# A nanobody against a DUF4440 protein

A tryptophan on one strand of the DUF4440 domain-containing protein from Cyclobacteriaceae lies beneath the CDR3 loop of the nanobody (VHH) studied here. Every structure is a prediction, and statements about binding rest on computed assessments of those interfaces, not on measurement.

Target sequence, possibly one domain of the protein: MDDVLITTGAGTLISGKKALQDYIKRASGPKMYWIRTPEEIKVNPESKLAWETGTWKGYFEDSDKPVVGGNYSAQWTKKSGIWLIQSQLFVTLTLE

Starting nanobody: QVQLVESGGGLVQAGGSLRLSCAASGRTDSIDLMGWFRQAPGKERDIVAAISVLSGITYYADSVKGRFTISRDNAKNTVYLQMNSLKPEDTAVYYCNAIRINPGTGRVYNSWGQGTQVTVSS

Residues are numbered sequentially along each chain, without an antibody numbering scheme. Each mutant is made from the best design so far, the incumbent, and compared with it. All mutations are in the binder.

## CDR3 and CDR2 at the target's strands

Problem: Binder I101, in CDR3, packs against that tryptophan, target W34, and against target V68. What does I101V do?

Solution: It is predicted to strengthen binding, and the mutant becomes the incumbent. The pose shifts, V101 adds target W56 to the old contacts, and binder P103 now reaches W34. Losing one carbon probably lets the loop settle closer to the tryptophans.

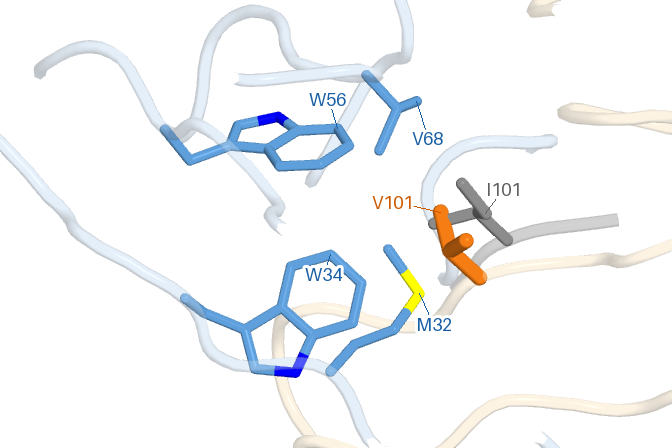
I101V, with the old side chain gray, the new one orange, and target M32, W34, W56 and V68 blue. Each close-up shows one of several predicted models, with close polar atoms joined by dashes; the text follows the consensus of the predictions, so the two can differ.

Problem: Y109 in the binder's CDR3 only grazes target R26 and S28. How does Y109L fare?

Solution: Predicted binding is essentially unchanged, so the incumbent stays. The leucine finds no steady partner, and binder T58 loses a backbone hydrogen bond to target K65. The tyrosine seems to contribute little in this pose.

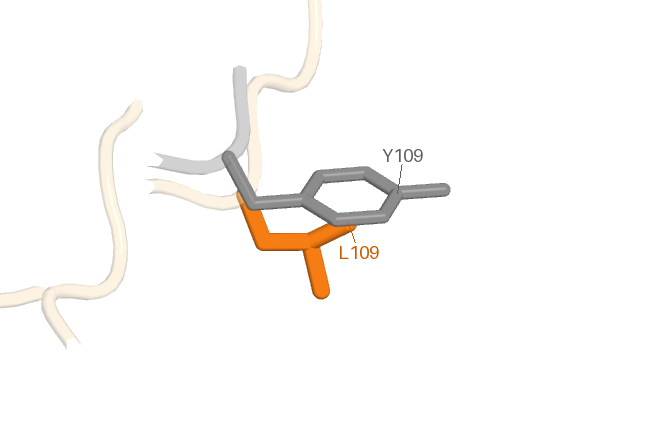
Y109L, with the old binder overlaid on the new pose and no target residue close enough to draw.

Problem: Binder S52, in CDR2, lightly brushes target V67. What follows from S52Y?

Solution: The mutant scores far below the incumbent. No reliable pose emerges, so its contacts are unknown. The serine probably occupies a space too tight for an aromatic ring.

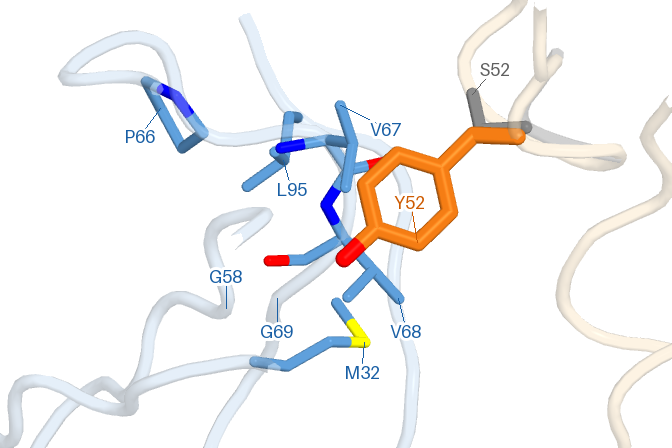
S52Y overlaid on the incumbent's pose, near target M32, V67, V68 and L95.

Problem: In CDR3, binder P103 rests on target W34, W56 and F90, and its backbone hydrogen-bonds to target R36. What is the effect of P103F?

Solution: The predicted loss is large, and the binder can no longer be placed with confidence. Although phenylalanine suits aromatic neighbors chemically, this spot may depend on proline's compact shape and constrained backbone.

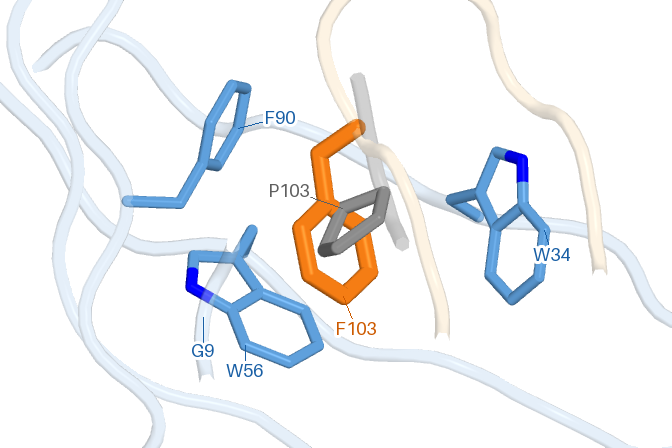
P103F beside target G9, W34, W56 and F90.

Problem: Binder S55, in CDR2, hydrogen-bonds to the backbone of target L95. How does S55R compare?

Solution: Predicted binding is sharply reduced, with no trustworthy pose. A long, charged arginine is probably a poor substitute for a small hydroxyl held close to the target's backbone.

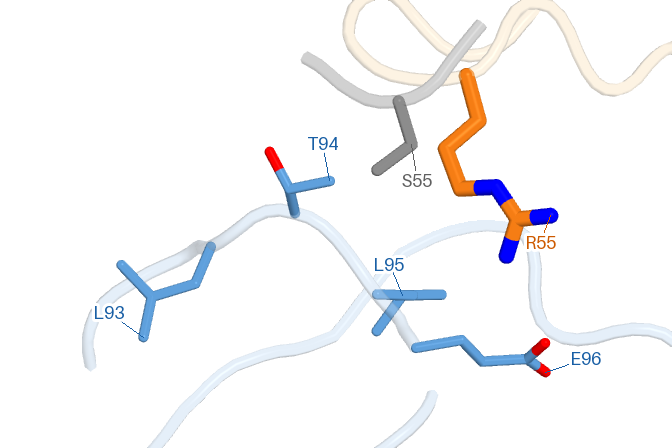
S55R beside target L93, T94, L95 and E96.

## CDR1 and CDR3 around the edges of the site

Problem: Binder T28, in CDR1, has no lasting contact with the target. What does T28I do?

Solution: The predicted effect is neutral, and the mutation is not kept. Isoleucine makes no steady contact either, so its extra hydrophobic surface apparently has nothing to cover.

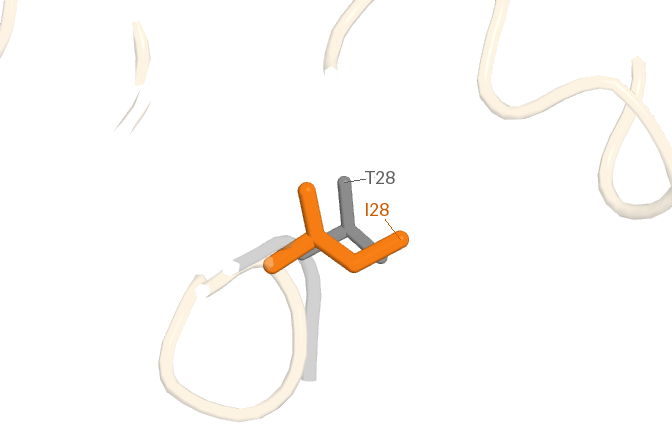
T28I, with no target residue within drawing distance.

Problem: Binder R100, in CDR3, also lacks a steady target partner. What happens with R100E?

Solution: This mutant scores above the incumbent and replaces it, carrying I101V/R100E. E100 hydrogen-bonds to target T8 and T12 and packs against T8 and A10, while binder V101 gains a backbone-to-backbone bond with target G9. A carboxylate is a good acceptor for threonine hydroxyls, which likely helps anchor the loop.

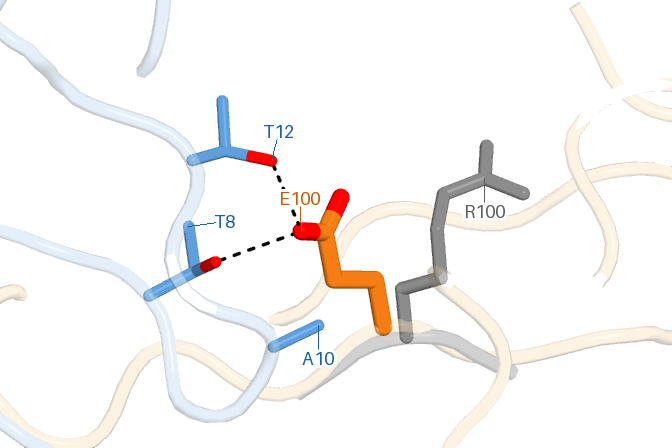
R100E with target T8, A10 and T12.

Problem: G106 in the binder's CDR3 makes only glancing contact with target W34. How does G106Y fare?

Solution: Predicted binding stays level, and the incumbent remains. The tyrosine does lie against W34. Elsewhere, binder G104 gains a backbone hydrogen bond to target Q88, binder L54 trades target T92 for T94, and binder T105 leaves target Y23. These gains and losses may cancel.

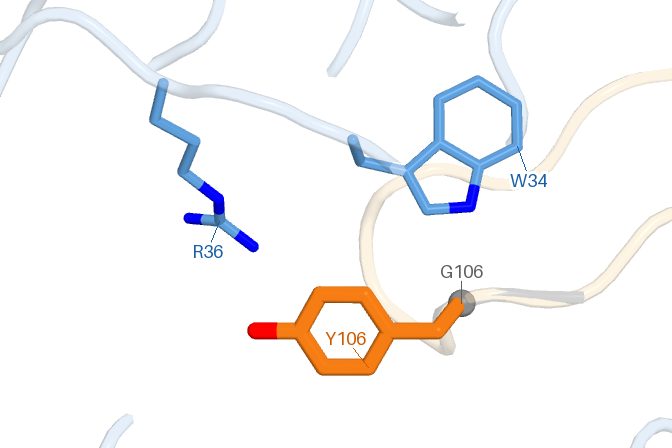
G106Y near target W34 and R36.

Problem: What if the same glycine, at the fringe of target W34, takes a negative charge through G106D?

Solution: The predicted effect is again negligible, and glycine stays. The aspartate skims target M32 and W34, binder R107 meets target I24, and the bond from binder T58 to target K65 is lost. Since both a ring and an acid are tolerated, this position probably has room to spare.

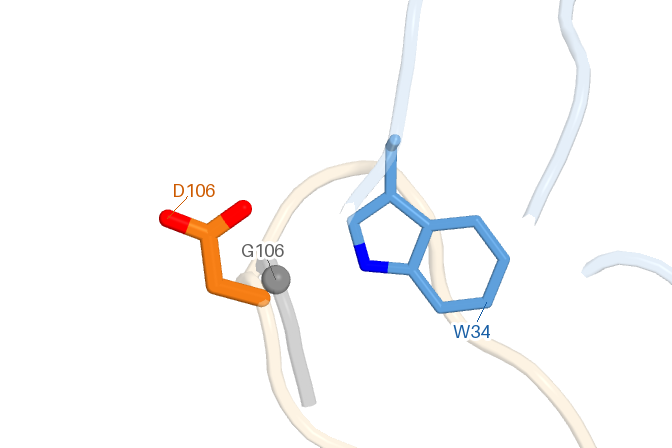
G106D next to target W34.

Problem: Binder D32, in CDR1, packs against target T92 and hydrogen-bonds to it. What does the longer acid of D32E change?

Solution: The mutant scores about even with the incumbent and is set aside. E32 keeps the bond to T92, packs against target G9 and A10, and bonds to the A10 backbone. Binder L54 and T105 also pick up target T94 and I24, respectively. The added contacts do not explain the flat result.

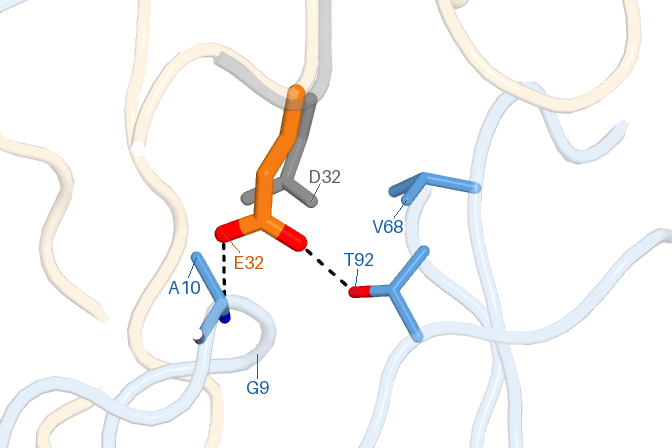
D32E among target G9, A10, V68 and T92.

## CDR3 along the target's helix and loops

Problem: With R100E in place, binder Y109 lies against Y23 and R26 on the target's helix. What does Y109L do in this setting?

Solution: Here the predicted effect is positive, and Y109L joins the incumbent. Leucine keeps the contact with R26. Binder G104 gains its backbone bond to target Q88, binder L54 moves from target T92 to T94, and binder T58 loses its bond to target K65. The contacts give no clear cause, but the earlier neutral result suggests that the benefit depends on R100E.

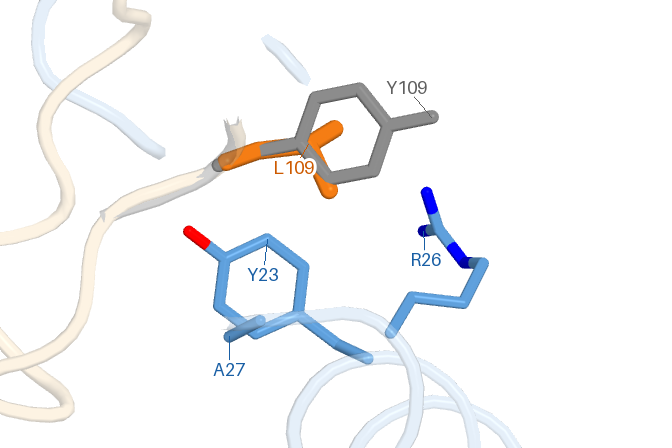
Y109L beside target Y23, R26 and A27.

Problem: Binder E100 hydrogen-bonds to target T8 and T12 and packs against T8 and A10. What is the effect of E100G?

Solution: It is predicted to weaken binding greatly. Glycine loses those contacts and merely brushes target Y23, and binder G104 loses its bond to target Q88. The earlier gain therefore probably reflects what glutamate supplies, beyond the removal of arginine.

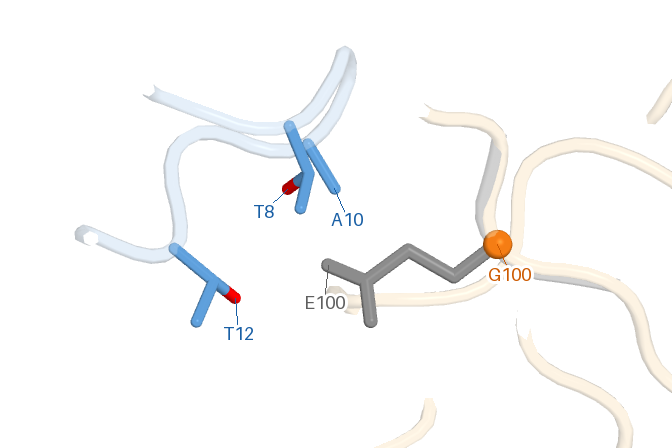
E100G with target T8, A10 and T12.

Problem: Binder I99, in CDR3, sits against P30 in a target loop. How does I99F compare?

Solution: Predicted binding is reduced, so isoleucine stays. Phenylalanine keeps P30 and also reaches target F60, but the bond from binder G104 to target Q88 disappears. The larger side chain may push CDR3 slightly out of place.

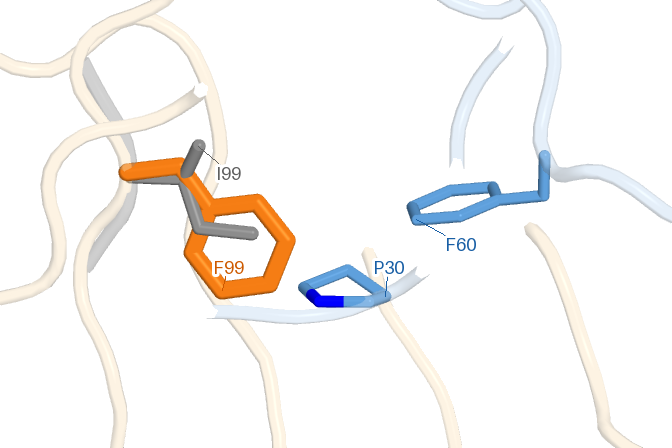
I99F with target P30 and F60.

Problem: Binder P103 still lies on target W34, W56 and F90. What does P103Y do?

Solution: The mutant scores far below the incumbent and yields no dependable pose. As with phenylalanine, the likely cause is the loss of proline's particular shape, which an added hydroxyl does not remedy.

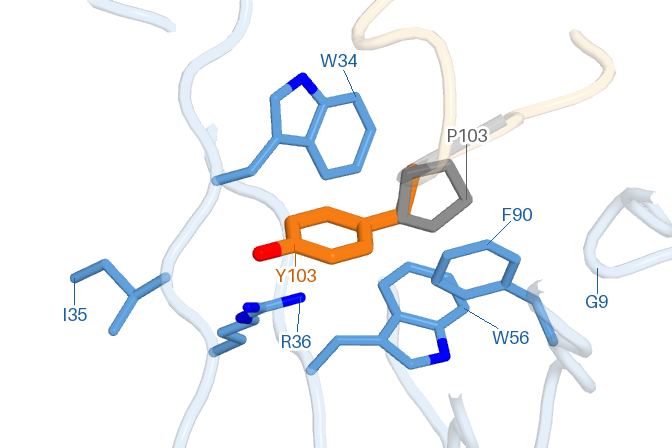
P103Y among target G9, W34, I35, R36, W56 and F90.

Problem: Binder N110, near the end of CDR3, hydrogen-bonds to the backbone of target S28. What follows from N110S?

Solution: Predicted binding is improved, and N110S is carried forward. Serine keeps that bond and adds one between the two backbones, while binder T58 regains its bond to target K65. The shorter side chain plausibly lets the main chains approach closely enough to pair.

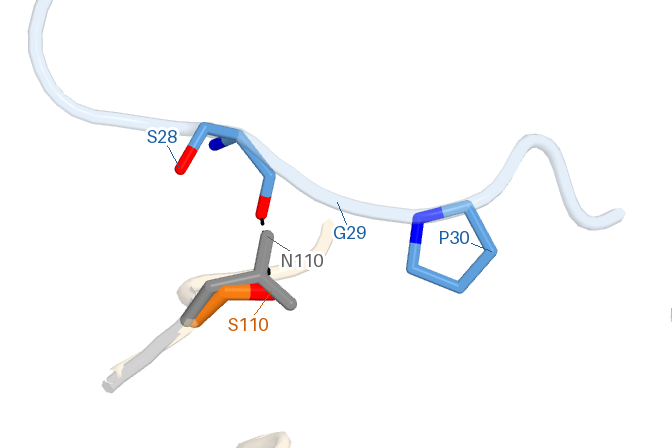
N110S beside target S28, G29 and P30.

## The aromatic cluster and the target's C-terminal stretch

Problem: How does a smaller side chain fare against target W34, W56 and F90, where binder P103 sits, in the mutant P103A?

Solution: The result is a large predicted loss. Alanine still touches all three rings, but binder V101 loses its backbone bond to target G9, and binder D32 no longer packs against target T92. Because small and large replacements both fare badly, bulk alone cannot be the explanation. Proline probably holds the loop in the shape its neighbors need.

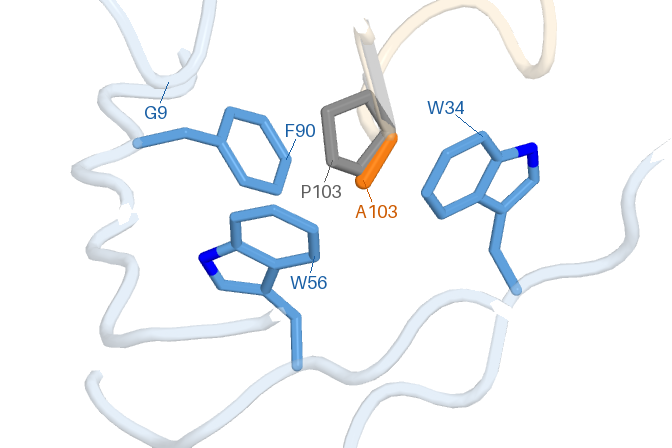
P103A with target G9, W34, W56 and F90.

Problem: Binder L54, in CDR2, packs against target T92 and L93. What does L54I do?

Solution: Predicted binding is about the same, and leucine is retained. Isoleucine keeps L93 and exchanges T92 for T94, which suggests that this stretch accepts either hydrophobic shape.

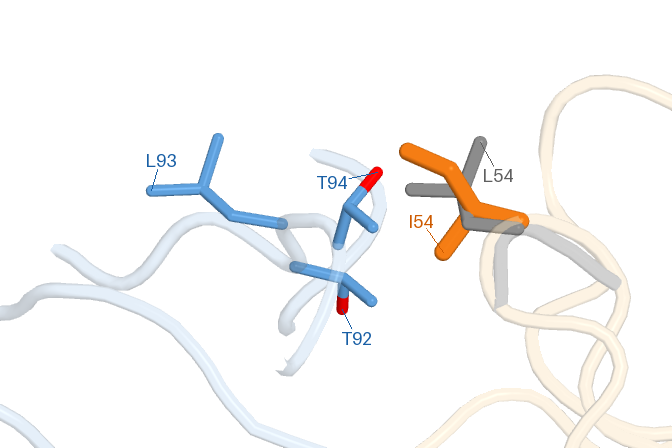
L54I along target T92, L93 and T94.

## What this target wants

The best design overall carries R100E/I101V/Y109L/N110S, all in CDR3. It scores far above the starting nanobody, and its interface is predicted with confidence.

Final nanobody: QVQLVESGGGLVQAGGSLRLSCAASGRTDSIDLMGWFRQAPGKERDIVAAISVLSGITYYADSVKGRFTISRDNAKNTVYLQMNSLKPEDTAVYYCNAIEVNPGTGRVLSSWGQGTQVTVSS

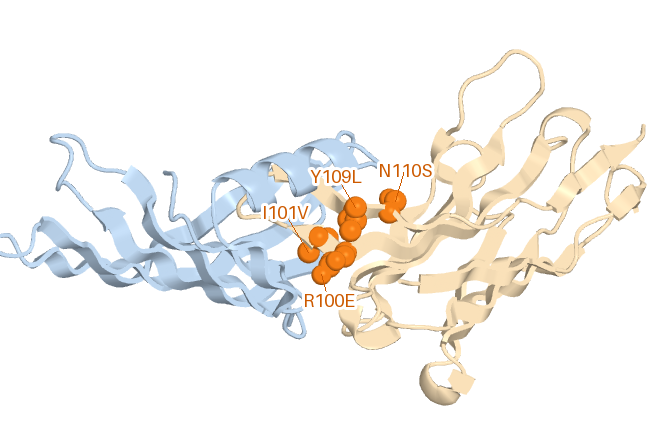
The whole final complex, with the target pale blue, the binder pale orange and the side chains that differ from the start as orange spheres.

The predictions favor a CDR3 that fits closely over the target's aromatic cluster, with binder V101 on W34, W56 and V68, and binder P103 on W34, W56 and F90. They also favor polar anchors on either side: glutamate at binder position 100 for target T8 and T12, and serine at 110 for the backbone of target S28. With that glutamate present, leucine is preferred to tyrosine at 109, against the target's helix.

In CDR2, the models favor keeping the small serines at 52 and 55, which bond to the backbone of target V67 and L95. Binder I47, A50 and Y59 cover target F60, and binder F37 meets target P30, though none of these binder positions is varied. The substitutions tried at binder positions 28, 32, 54 and 106 make little predicted difference.

The predictions argue against replacing binder P103, removing the side chain at 100, or putting bulky residues at 52, 55 or 99. Extra contacts alone do not ensure a predicted gain on this target, where the favored side chains appear to be those that let the loop seat closely and form its hydrogen bonds.